Interviewer: What is the target, and where is its site?

Designer: It is a Kribbella protein containing a resolvase/invertase-type recombinase catalytic domain. The site spans two helical stretches and nearby loops.

Interviewer: The target sequence is: MNPADDLDEELFDDVTRPLLVGYIRRGLLSTEDEIAELETDMAVFARLEGYSMGYTYVEYSERTSAALEALVASIGNQENVAVVIPSPLHFLSTAGPLNLRQAFEQATGARVHLLAL

The starting antibody Fv is: VH: EVQLQQSGAELVKPGASVKLSCKASGYIFSILFIYWVKQRPGQGPEWIGEIKTGTGKAKFNEKFKSKATLTVDKSSSTAYIQLSSLTSEDSAVYYCSSLVIDFSEEGLASYWGQGTTLTVSS VL: DVVMTQTPKFLLVSAGDRVTITCKASQSVNNNLAWYQQKPGQSPKLLIYYATNRKTGVPDRFTGSGYGTDFTFTISAVQAEDLAVYFCQQDNGRSITFGGGTKLEIK

Predicted starting complex, target first:
Amino acid sequence: MNPADDLDEELFDDVTRPLLVGYIRRGLLSTEDEIAELETDMAVFARLEGYSMGYTYVEYSERTSAALEALVASIGNQENVAVVIPSPLHFLSTAGPLNLRQAFEQATGARVHLLAL
Amino acid sequence: EVQLQQSGAELVKPGASVKLSCKASGYIFSILFIYWVKQRPGQGPEWIGEIKTGTGKAKFNEKFKSKATLTVDKSSSTAYIQLSSLTSEDSAVYYCSSLVIDFSEEGLASYWGQGTTLTVSS
Amino acid sequence: DVVMTQTPKFLLVSAGDRVTITCKASQSVNNNLAWYQQKPGQSPKLLIYYATNRKTGVPDRFTGSGYGTDFTFTISAVQAEDLAVYFCQQDNGRSITFGGGTKLEIK
């Protein structure tokens, strides 16, 4: 680590790598152990795609979006940030006409990636 | 719910500059994009540009790149547009707008300020 | 830049009439098209986003359809309170452009 990197708040070991944040809806999983497996997969994705892996938000409520709201609040100050989810269903709790992924990308400017390409 | 409160009407002379404000409330300011729109009577609206309030990074319609400057003041939750080298062509109503996720409806919500009338007159 | 061509520019109709407004994009915008209503002296109000999604609270008589370049906005039975200017807006992620607007009056 360069000594100069310690003098700049924006500079640390991976300062140029954009932040990747995870989001998981617990209700779509069969077991709690799957969260840790998905977090590992997200960290691998981050490394392969050139991201620095950040926090993974887990939505335990079936009726609210409190974890997603917290995620949105956490990325507001980030210049280059993206989100990763296990599959499209994690951003859409209904089979309705609206894909929340599209609205999220438009409103926040953050790209949403899928683990299960 | 977002509320956008714009500054009052302006009457200015050609060649001057003006700075218009848009104060946001009812939402976390740092996660907003603030869009600026010009609207002249009898013409369609024109997008001027947008600014991400959390980073201060702006993107512009090429037509307005040399005319407009977008800034934010996070401490006052206020976005600004400065218009330079004013001509009569700049006389219009200027709106700020923001698009946010509506988590209760799982959709989008669009909020607009009340508009600021700018008159450029000799 | 995407040019949005909106027609007609003006409609004078009777209450209960069906109104159709079209917007044509110079290149595909997929479903990234919105319809706004602007009543006299007021700010624009979002009615429809992503071409077909009615915003909550917007009456069922307002509908949108289309994909790509050709988009249609319909008021199935116009009411007196629908007097406004209507315009489309595209947002392809690179730029935002609006249709020229349609002034709707009720006789």

How should we read the results?

Designer: Every structure and every effect on binding is a computational judgement from a predicted interface, not a measurement. Numbering runs sequentially along each chain.

Interviewer: What happens with heavy-chain G54N plus light-chain Y50K?

Designer: Heavy-chain Gly54 grazes target Gly76 and Asn77, while light-chain Tyr50 hydrogen-bonds to target Gln106 and the backbone of Gln102 and Ala103. The modelled interface deteriorates sharply. No reliable placement emerges; losing the tyrosine's bonds is a plausible cause, but either replacement could be responsible.

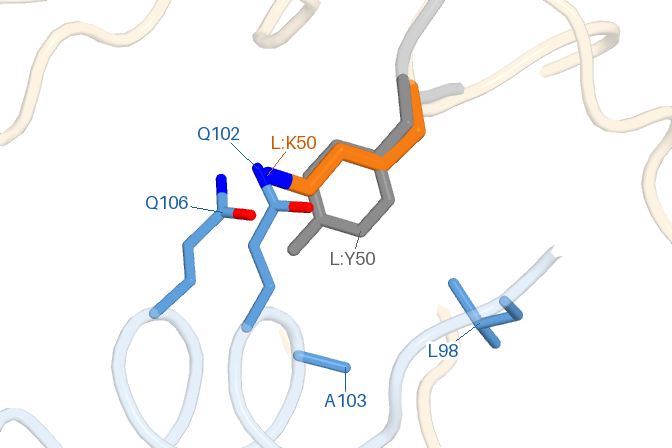
Light-chain Y50K is overlaid on the earlier pose, old side chain gray and new orange, with target Leu98, Gln102, Ala103 and Gln106 blue. Throughout, dashed lines are the polar contacts of just the one model drawn; some don't hold up in repeat predictions, and the text doesn't count them.

Interviewer: And light-chain N32L, in CDR-L1?

Designer: The asparagine hydrogen-bonds to target Gln102. With leucine, the modelled interface deteriorates badly. The pose becomes uncertain, probably because a hydrocarbon side chain cannot supply that bond.

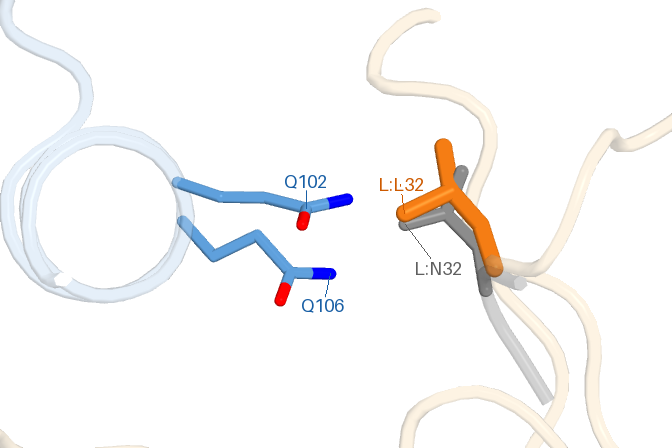
Light-chain N32L appears with target Gln102 and Gln106.

Interviewer: What about heavy-chain I31S, in CDR-H1?

Designer: The isoleucine rests against target Val72, Ala73 and Gly76. The modelled interface improves, making this the running best. Serine only brushes those residues, while heavy-chain framework Lys74 gains a hydrogen bond to target Asn77. A smaller side chain may let the antibody settle against this helix.

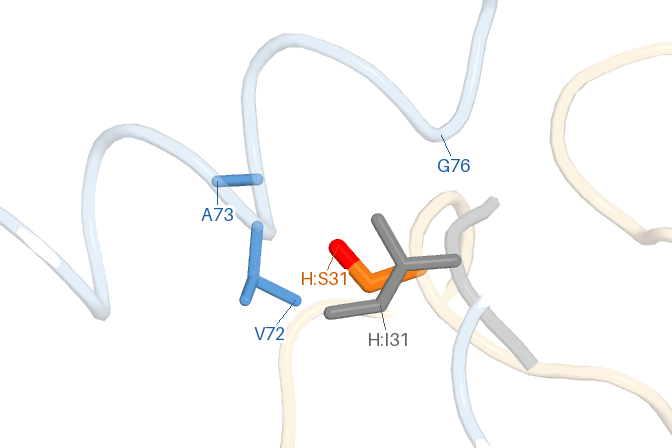
Heavy-chain I31S appears with target Val72, Ala73 and Gly76.

Interviewer: How does heavy-chain F33I/F103P fare?

Designer: Phe33 in CDR-H1 contacts target Thr108 and Gly109; Phe103 in CDR-H3 covers target Leu68, Glu69 and Val72. The modelled interface deteriorates greatly, leaving no dependable pose. Lost aromatic packing or proline's backbone constraint could explain it, but the replacements are not separated.

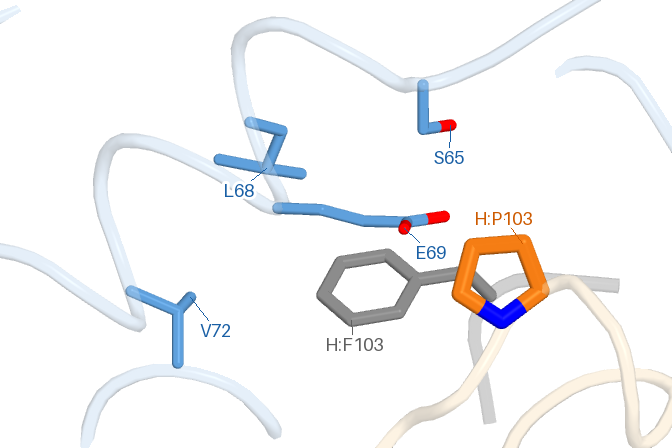
Heavy-chain F103P is overlaid on the earlier pose beside target Ser65, Leu68, Glu69 and Val72.

Interviewer: And light-chain N31K?

Designer: This CDR-L1 asparagine also hydrogen-bonds to target Gln102. The modelled interface deteriorates severely. The antibody cannot be placed with confidence, suggesting that long, charged lysine substitutes poorly for a short amide.

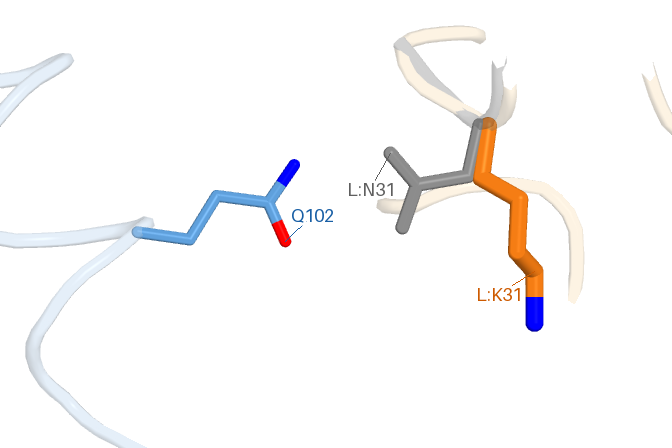
Light-chain N31K is overlaid on the earlier pose beside target Gln102.

Interviewer: What does heavy-chain K57N do?

Designer: In the running best, this CDR-H2 lysine has no consistent target contact. The modelled interface holds about level, so lysine stays. Asparagine and heavy-chain Thr55 both gain hydrogen bonds to target Glu79, but light-chain Tyr49 and Tyr50 lose target Leu98, perhaps cancelling the benefit.

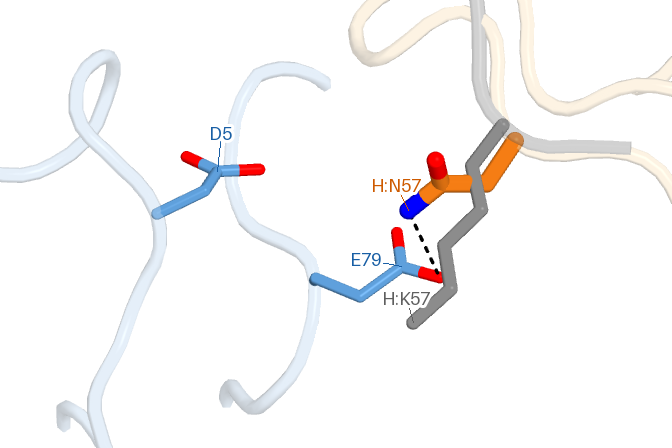
Heavy-chain K57N appears with target Asp5 and Glu79.

Interviewer: And heavy-chain L32N/E106L?

Designer: Leu32 in CDR-H1 has no stable target partner; Glu106 in CDR-H3 hydrogen-bonds to target Ser93 and Thr94. Here the modelled interface improves, and both replacements carry forward. Asn32 skims target Ala107, Leu106 lies against target Ser93 and Leu100, and heavy-chain Ser31 gains hydrogen bonds to the target backbone at Val72 and Gly76. Some CDR-H2 contacts disappear. The new hydrophobic packing may help, though neither replacement earns credit alone.

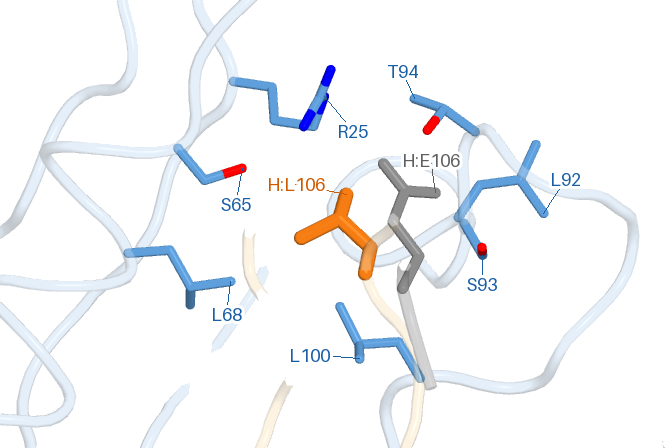
Heavy-chain E106L appears with target residues including Ser93, Thr94 and Leu100.

Interviewer: What about light-chain N31H?

Designer: The asparagine still bonds to target Gln102. With histidine, the modelled interface deteriorates steeply. The antibody adopts another pose, with histidine hydrogen-bonding to target Tyr55. As with lysine, a larger side chain seems unable to preserve the original pairing.

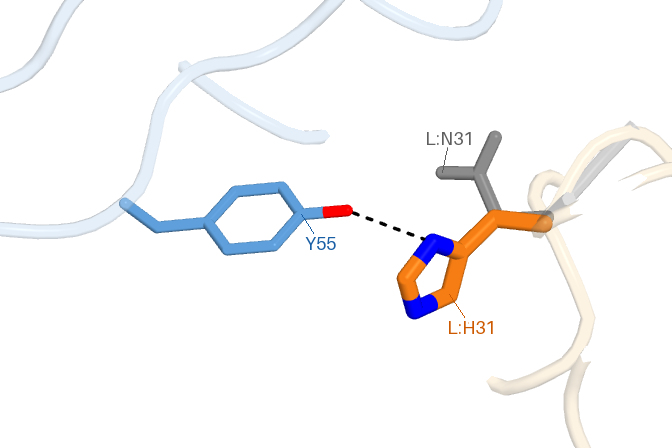
Light-chain N31H appears with target Tyr55, the old binder overlaid on the variant's pose.

Interviewer: And heavy-chain S31K/I101T?

Designer: Ser31 bonds to the target backbone at Val72 and Gly76, while Ile101 in CDR-H3 nestles against target Ala103, Phe104 and Ala107. The modelled interface deteriorates markedly. In a different pose, lysine meets target Ala95 and threonine hydrogen-bonds to target Ser65. Crowding from lysine, lost hydrophobic contact, or both may be responsible.

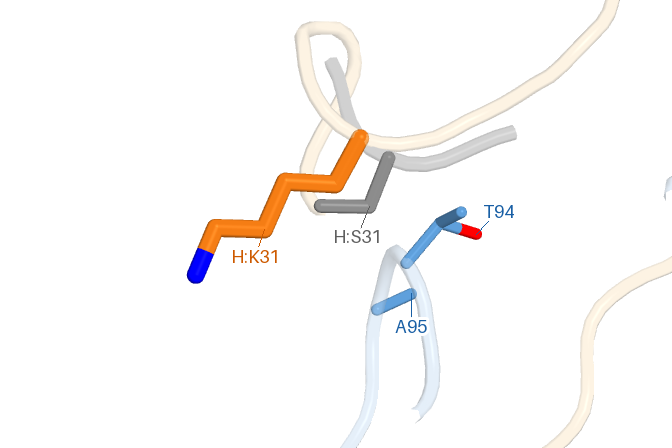
Heavy-chain S31K appears with target Thr94 and Ala95, the old binder overlaid on the variant's pose.

Interviewer: How about heavy-chain S31F?

Designer: This replaces the same backbone-bonding serine, and the modelled interface deteriorates drastically. No trustworthy pose remains. Together with serine's advantage over isoleucine, that suggests little room for bulk against this helix.

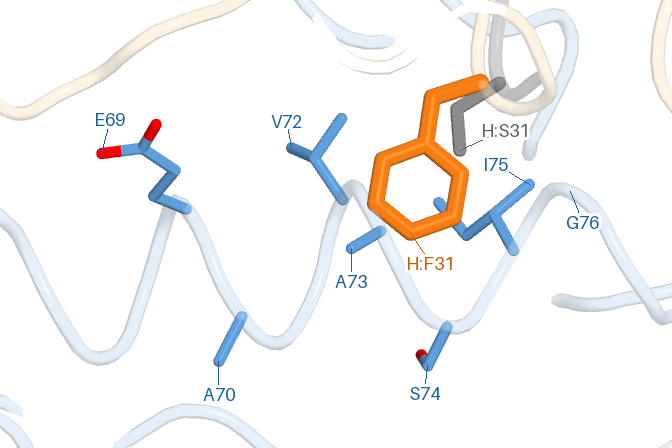
Heavy-chain S31F is overlaid on the earlier pose near target Val72, Ala73 and Gly76.

Interviewer: And heavy-chain I101M?

Designer: Isoleucine occupies the patch formed by target Ala103, Phe104 and Ala107. The modelled interface deteriorates sharply in this variant. The pose changes, putting methionine against target Ser65 and Leu68. Hydrophobicity alone appears insufficient; isoleucine's branched shape probably matters too.

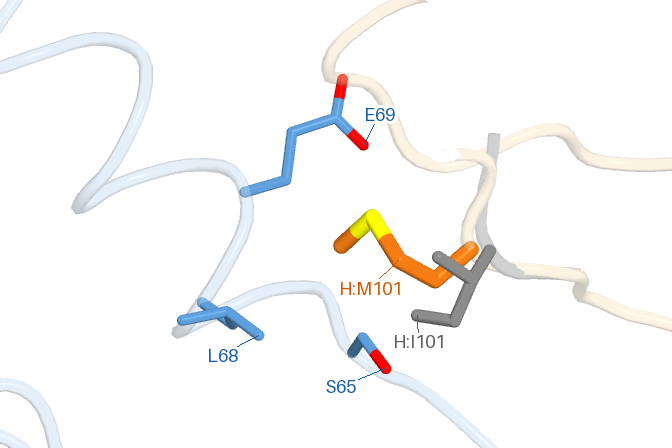
Heavy-chain I101M appears with target Ser65, Leu68 and Glu69, the old binder overlaid on the variant's pose.

Interviewer: What follows from heavy-chain L106V?

Designer: Leucine touches target Ser93 and Leu100. With valine, the modelled interface deteriorates. The pose shifts, valine finds no lasting contact, and heavy-chain Ile101 loses target Ala103. Valine probably lacks the reach of leucine or glutamate.

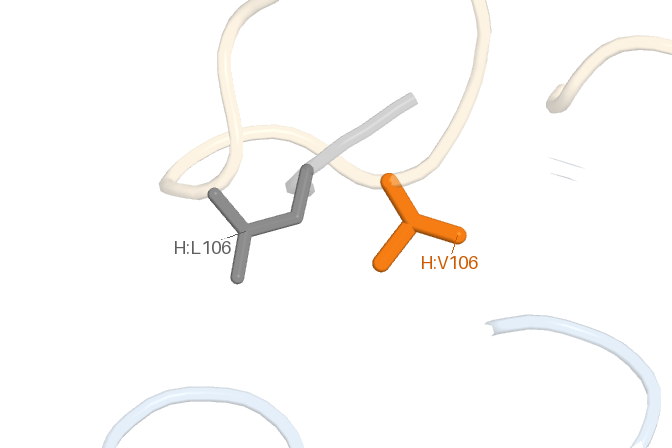
Heavy-chain L106V is shown with the old binder overlaid on the variant's pose and no target residue near enough to draw.

Interviewer: And heavy-chain N32Y?

Designer: The asparagine only skims target Ala107. The modelled interface improves greatly, and tyrosine joins the running best. It contacts target Val72, Ala107 and Thr108, so its broad ring plausibly bridges the helical stretches as neither leucine nor asparagine does. Light-chain Tyr50 also gains contact with target Leu98, although heavy-chain Ser31 loses its bond to target Gly76.

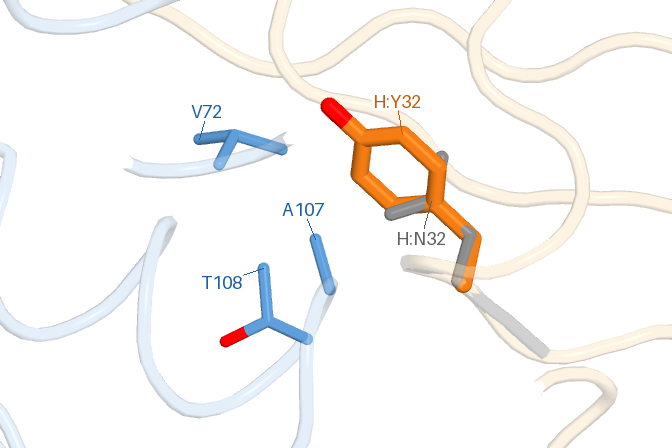
Heavy-chain N32Y appears with target Val72, Ala107 and Thr108.

Interviewer: What about light-chain N53F, in CDR-L2?

Designer: The asparagine lightly touches target Pro97 and Leu98. The modelled interface is essentially unchanged, so the running best stands. Phenylalanine makes fuller contact with both; the contacts do not explain why that brings no gain.

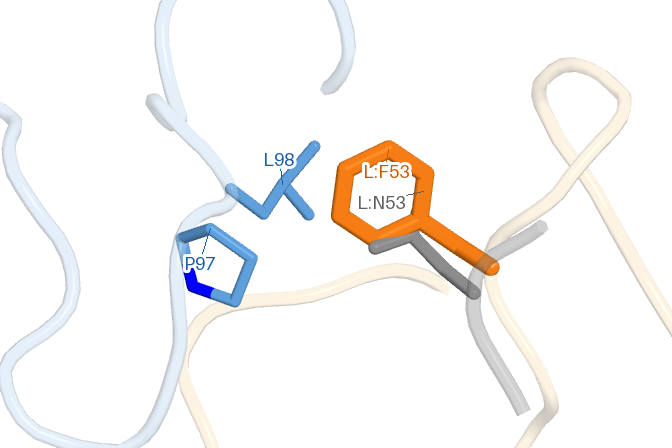
Light-chain N53F appears with target Pro97 and Leu98.

Interviewer: And heavy-chain V100W, in CDR-H3?

Designer: Valine just reaches target Ala107. Under this replacement the modelled interface deteriorates. Tryptophan's contact is equally marginal, while heavy-chain Thr55 picks up target Asn77, leaving the decline unexplained.

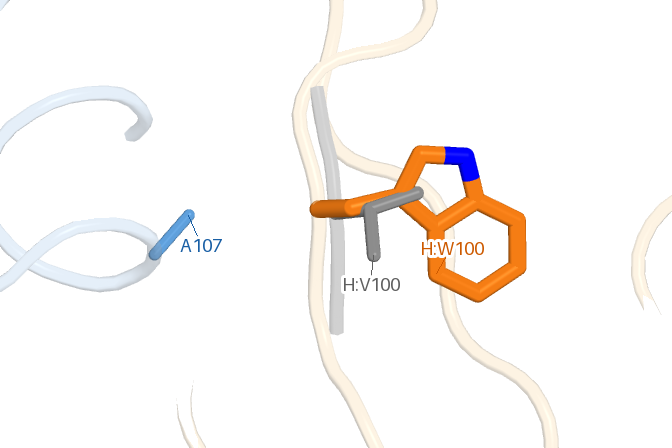
Heavy-chain V100W appears with target Ala107.

Interviewer: How does heavy-chain S30T fare?

Designer: This CDR-H1 serine grazes target Gly76 and Asn77. The modelled interface stays much the same, and serine is kept. Threonine makes the same glancing contacts, so its extra methyl apparently adds little.

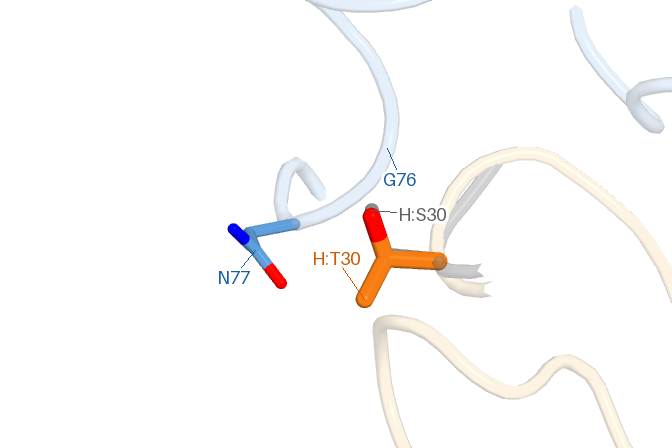
Heavy-chain S30T appears with target Gly76 and Asn77.

Interviewer: Which design is best overall?

Designer: The one carrying heavy-chain I31S/L32Y/E106L, with the light chain unchanged. Its interface is confidently predicted and improves greatly on the start.

Its sequence is: VH: EVQLQQSGAELVKPGASVKLSCKASGYIFSSYFIYWVKQRPGQGPEWIGEIKTGTGKAKFNEKFKSKATLTVDKSSSTAYIQLSSLTSEDSAVYYCSSLVIDFSELGLASYWGQGTTLTVSS VL: DVVMTQTPKFLLVSAGDRVTITCKASQSVNNNLAWYQQKPGQSPKLLIYYATNRKTGVPDRFTGSGYGTDFTFTISAVQAEDLAVYFCQQDNGRSITFGGGTKLEIK

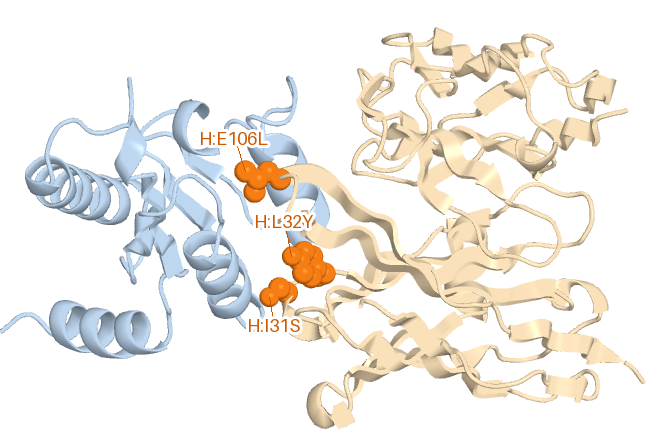
The whole final complex shows the target pale blue and the binder pale orange, with side chains differing from the start as orange spheres.

Interviewer: What does this target want from a binder?

Designer: The predictions favor hydrophobic coverage of its helices alongside precise polar contacts. On the heavy chain, that means aromatic Tyr32 spanning target Val72 and Ala107, small, polar Ser31 against the backbone, branched Ile101 on target Phe104, and leucine's reach at position 106. Heavy-chain Phe33 and Phe103 seem worth keeping, though they are only replaced together.

On the light chain, they favor the short amides of Asn31 and Asn32 facing target Gln102, with Tyr50 and Asp91 bonding to target Gln106. They argue against replacing those asparagines, adding bulk at heavy-chain positions 31 or 100, reshaping heavy-chain Ile101, or shortening heavy-chain Leu106.